The target was an HPt domain-containing protein from an Alphaproteobacteria bacterium.

Target sequence: MGYDVDVIDLDMLKQVQTLLKERWPELVDGYLESATTYIDNIKNGLVDGDAHVVSSNAHPLKSSSSGIGIVSVGEIAGAIEDGAKGAIENGADMSHLDDLVLLLDDAFQRAVPRLRATVGECASV

Starting nanobody, numbered sequentially along the chain: QVQLVETGGGLVQAGGSLRLSCAASGRGFSIYVMAWFRQAPGTEREFVALILNFGFAIYADSVKGRFVISRDNDKNMAYLQMNSLKSEDTAIYYCGALRLSSEGNVLPSGKIAYWGQGTQVTVSS

All structures and binding outcomes here were computed rather than measured.

The first step combined F56H and Y59R in the binder's CDR2 loop. The starting design had no reliable pose, so the old residues' contacts were unknown. Carrying both mutations, the binder was predicted to attach less firmly. It could not be placed reliably either, leaving the loss unexplained, and both were dropped.

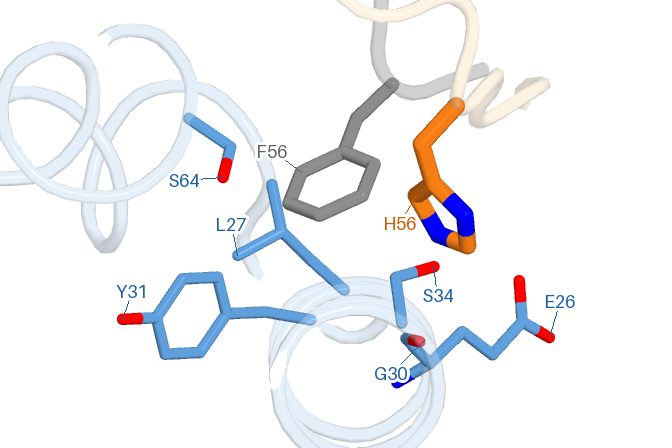
F56H is shown near target L27, G30 and Y31, with the old side chain gray, the new one orange and target residues blue. Throughout, dashed lines are the polar contacts of just the one model drawn; the text goes by what most predictions agree on, which may be fewer bonds.

Next came F56G with S109N in CDR3, again with no known contacts to start from. For this variant, predicted affinity declined. There was still no dependable pose to interpret, and the starting design stayed.

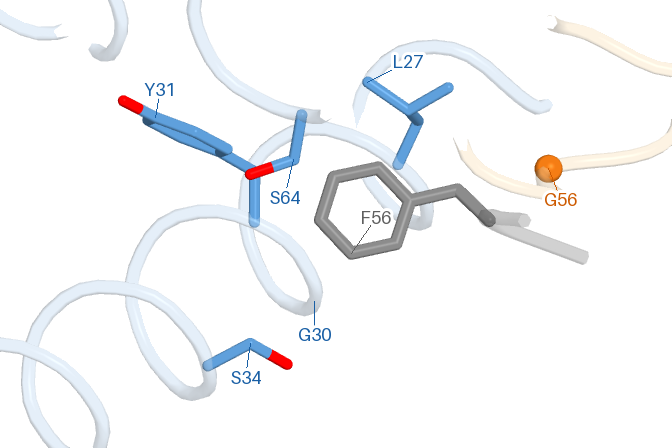
F56G is shown near target L27, G30 and Y31.

Step three paired I58L in CDR2 with P108D in CDR3, where the original contacts were equally uncertain. All told, the variant was predicted to bind more strongly, and it became the best design so far. A pose emerged in which binder L58 rested against target L20 and E26, while binder D108 had no consistent partner. Leucine's shape may have suited that partly hydrophobic surface, but neither mutation was tested alone.

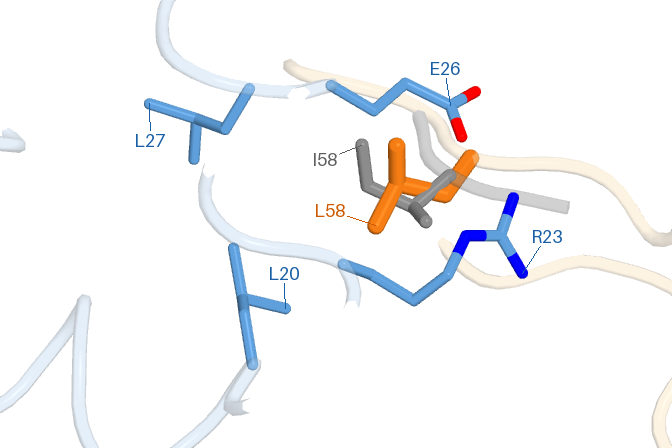
I58L is shown with target L20, R23, E26 and L27.

V33T changed a CDR1 valine that grazed target L19. Compared with the best design so far, the binder showed a large predicted loss of affinity. It no longer had a reliable pose, and valine stayed. Threonine is about the same size, so the likely problem was a polar hydroxyl in hydrophobic surroundings.

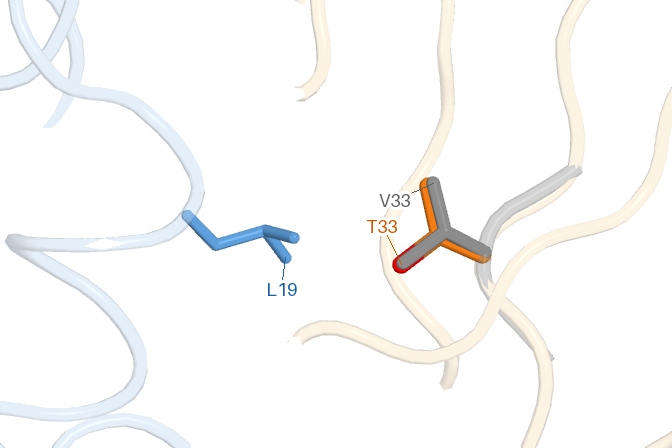
V33T is laid onto the earlier pose beside target L19.

F56L and S102T replaced a phenylalanine lying against target L27 and G30 and a CDR3 serine brushing target L19. The modelled complex bound less tightly than the best design so far, and neither mutation was kept. Binder L56 met target L27, Y31 and S64, while binder T102 skimmed target T18. Binder L52 and L58 also gained contact with target L27, and binder F54 with target V16. These additions did not explain the loss, though perhaps they failed to make up for the aromatic ring.

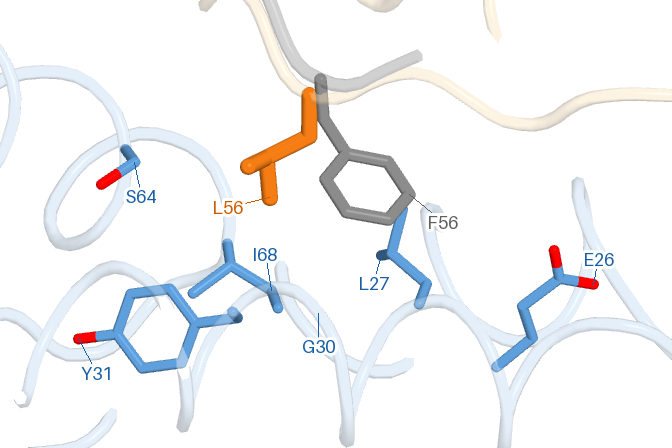
F56L is shown with target L27, G30, Y31 and S64.

Step six made Y59F and N105S. The CDR2 tyrosine had hydrogen-bonded through its backbone to target R23, and the CDR3 asparagine had leaned on target K21. Predicted affinity turned out higher, and both mutations were carried forward. Binder F59 kept the backbone bond. Binder S105 stayed against target K21 and added a hydrogen bond to the backbone of target L19. The shorter serine plausibly put its hydroxyl at a better distance for bonding, although this step could not separate the two mutations.

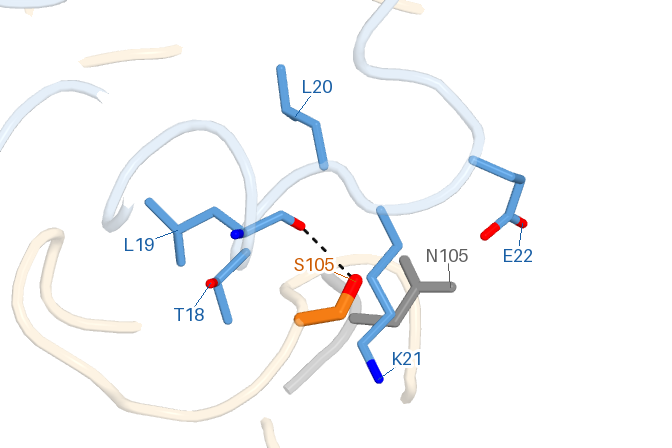
N105S is shown with target L19, L20 and K21.

K111D reversed the charge of a CDR3 residue with no lasting target contact. With it, the binder was expected to attach more firmly, making this the best design so far. The aspartate had no steady partner either, but binder L107 now settled against target L20. In this design, binder D108 also formed a salt bridge with target K21. The benefit may have been indirect, through loop shape or overall charge.

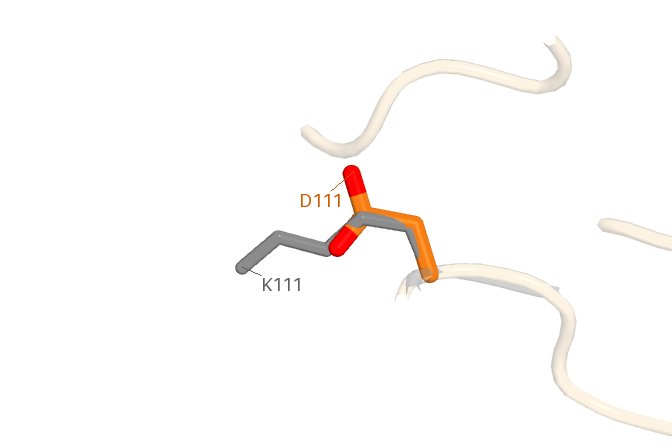
K111D is shown with no target residue close enough to draw.

F59V removed the ring from the residue whose backbone bonded to target R23. Predicted affinity declined sharply, so phenylalanine stayed. The pose shifted, leaving the valine only grazing target E26. Binder S101 gained a backbone hydrogen bond to target Q15, but binder S105 and V106 lost their bonds to the target L19 backbone, and S105 also left target K21. A side chain can matter even when the backbone makes the contact, and here the ring probably supported the binder's local structure.

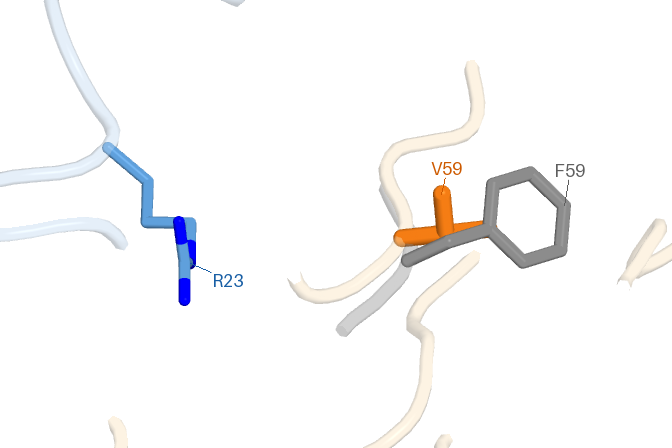
F59V is shown beside target R23.

V33Y and G104I enlarged a valine resting on target L19 and a CDR3 glycine lightly touching target T18 and L19. Overall, the variant was predicted to bind far more weakly and was discarded. It had no trustworthy pose. Either bulky side chain could have crowded target L19, or the loop may have needed glycine's flexibility.

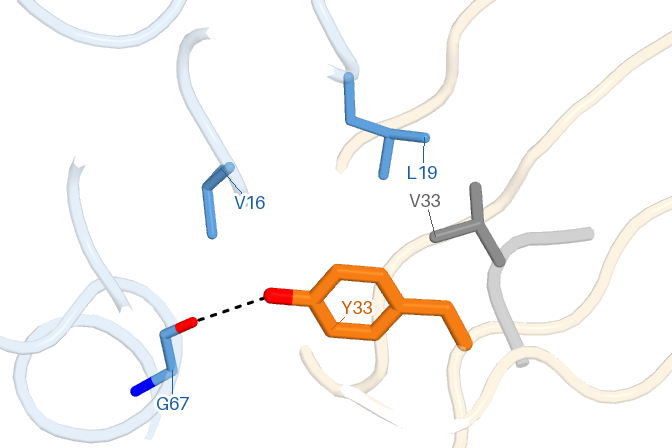
V33Y is shown with target V16, L19 and G67.

S101R and G104D put charges into CDR3, replacing a serine that just reached target Q15 and the same glycine beside target T18 and L19. Against the best design so far, the binder showed a large loss of computed affinity, and both were dropped. No dependable pose remained. Charge near target L19 or the loss of glycine might have been responsible, but position 104 was never changed alone.

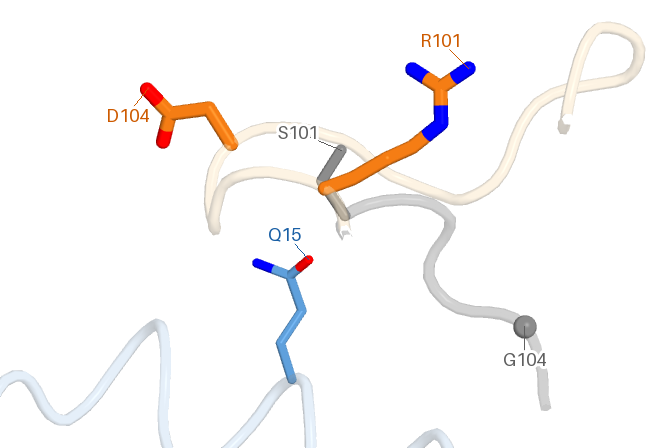
S101R and G104D are shown with target Q15.

F59Y restored the original tyrosine where the binder's backbone bonded to target R23. The modelled complex bound about as tightly as the best design so far, which kept its phenylalanine. The backbone bond survived, so either ring seemed adequate. This also suggested that N105S had supplied the gain in step six.

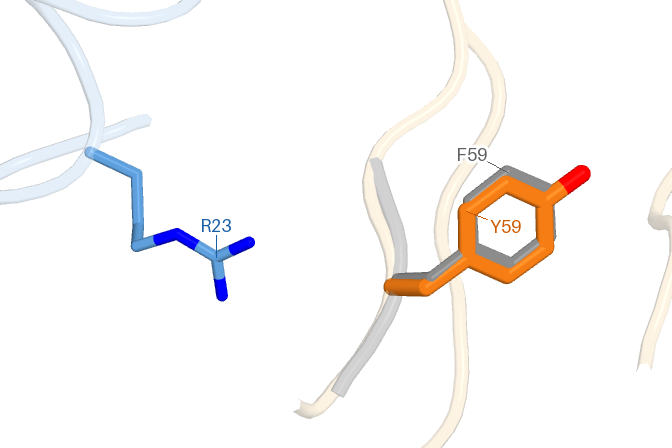
F59Y is shown beside target R23.

F56R swapped out the ring lying against target L27. Predicted affinity came out lower, and phenylalanine was retained. Arginine still reached that leucine, but a flexible, charged chain probably matched it less well than a broad hydrophobic ring. That reading also fitted the earlier losses with histidine, glycine and leucine, though each had come with a second mutation.

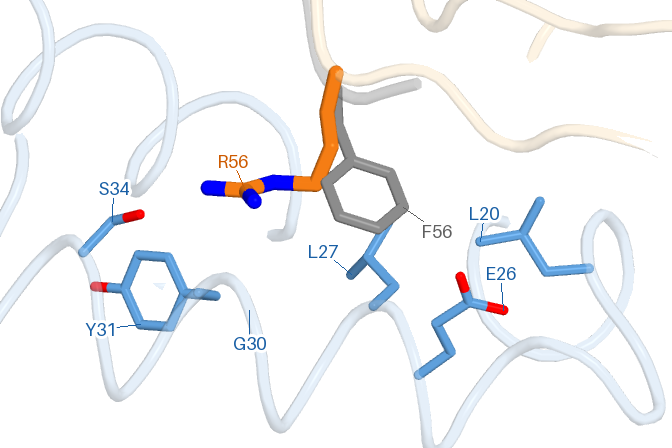
F56R is shown with target L20, E26, L27 and G30.

F54H and V106M changed two separate contacts. The CDR2 phenylalanine had nestled against target S63, S64, G67 and I68, while the CDR3 valine shared a backbone-to-backbone hydrogen bond with target L19. Carrying both, the binder was predicted to attach far less firmly, and neither was kept. The pose became unreliable. Histidine may have been too polar for that patch, or methionine may have disturbed the loop.

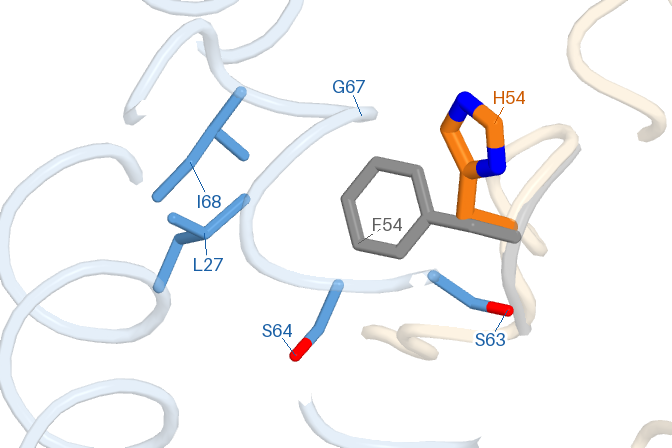
F54H is laid onto the earlier pose with target S63, S64, G67 and I68.

L52W enlarged a CDR2 leucine in glancing contact with target V16 and L27. Predicted affinity fell steeply, so leucine stayed. The binder could no longer be placed with confidence. A light contact need not mean spare room, and tryptophan was probably too large.

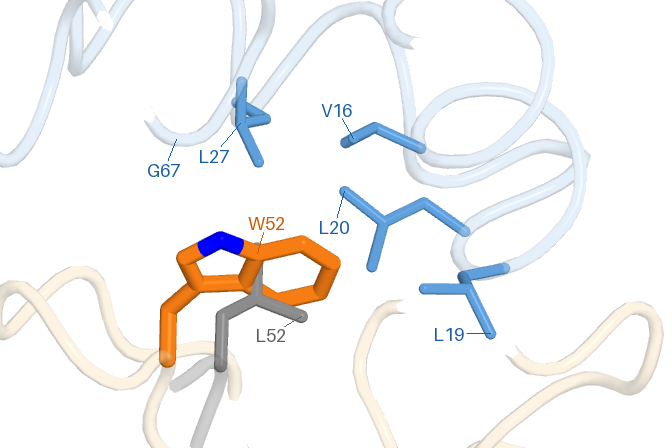
L52W is shown with target V16, L19, L20 and L27.

V33A and F59Y revisited the valine against target L19 and the phenylalanine whose backbone bonded to target R23. All told, the variant was predicted to bind about the same and was not adopted. Alanine made no steady contact, tyrosine kept the bond, and binder F56 gained contact with target L20. Since F59Y alone had been neutral, position 33 apparently tolerated a smaller nonpolar residue much better than polar threonine.

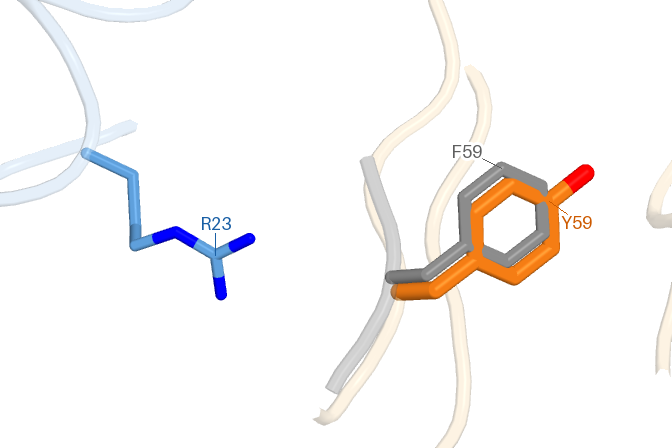
F59Y is shown with target R23.

F54V and S101Y shrank the residue covering target S63, S64, G67 and I68 and enlarged the one brushing target Q15. Relative to the best design so far, the binder showed a large predicted loss of affinity, and both were discarded. No reliable pose was found. Valine may have been too small to cover the patch, although the new tyrosine could also have interfered.

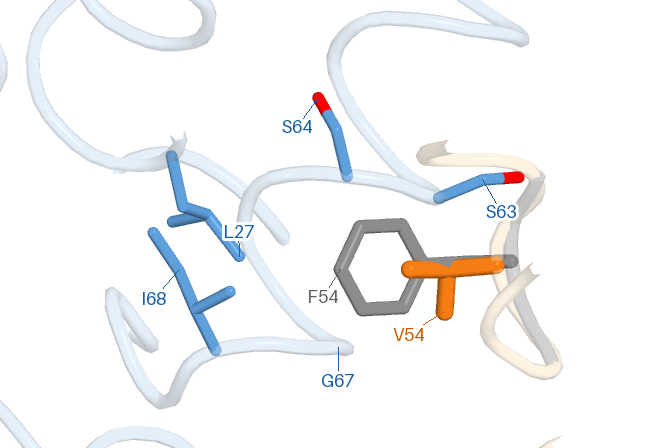
F54V is laid onto the earlier pose with target S63, S64, G67 and I68.

V106T altered the valine whose backbone paired with that of target L19. The modelled complex bound far less tightly than the best design so far, and valine stayed. The variant lacked a dependable pose. Threonine has the same backbone and a similar shape, so a nonpolar side chain was probably needed to hold the loop in place.

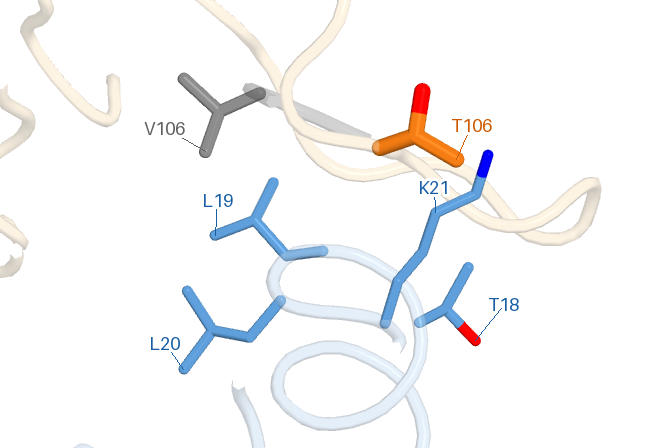
V106T is laid onto the earlier pose with target T18, L19, L20 and K21.

The overall best design came from step seven and carried I58L, Y59F, N105S, P108D and K111D. It was predicted to bind far better than the start, with moderate confidence in its interface.

Final sequence: QVQLVETGGGLVQAGGSLRLSCAASGRGFSIYVMAWFRQAPGTEREFVALILNFGFALFADSVKGRFVISRDNDKNMAYLQMNSLKSEDTAIYYCGALRLSSEGSVLDSGDIAYWGQGTQVTVSS

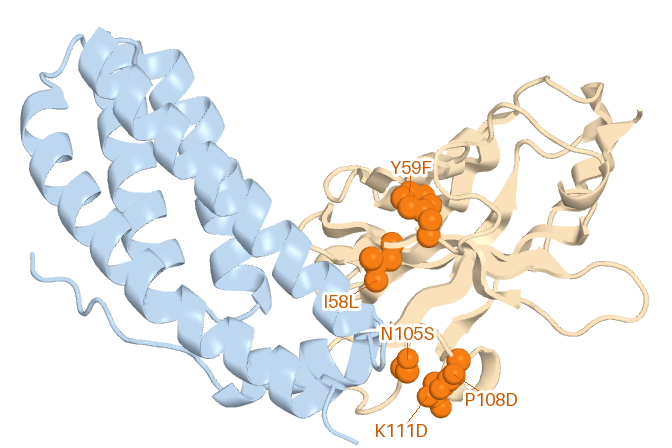
The final complex is shown with the target pale blue, the binder pale orange and the side chains that differ from the start as orange spheres.

The predictions favored a binder that covered the target's helical leucines with hydrophobic side chains. Binder V33, L98 and L100 met target L19, binder L50, L58 and L107 met target L20, and binder F56 met target L27. Binder F54 covered the patch around target S64 and G67. Phenylalanine fared best at binder positions 54 and 56, though 54 was only changed alongside other positions.

Around that core, they favored an aromatic residue at binder 59, with its backbone bonded to target R23, and serine at binder 105 and valine at 106, both bonded to the target L19 backbone. Aspartate at binder 108 paired with target K21, and aspartate at binder 111 was preferred to lysine despite having no steady contact.

On the binder, the predictions argued against threonine at 33 or 106, tryptophan at 52, arginine at 56 and valine at 59. Bulky or charged replacements at 101 and 104, and tyrosine at 33, also looked risky, although that evidence came only from paired mutations.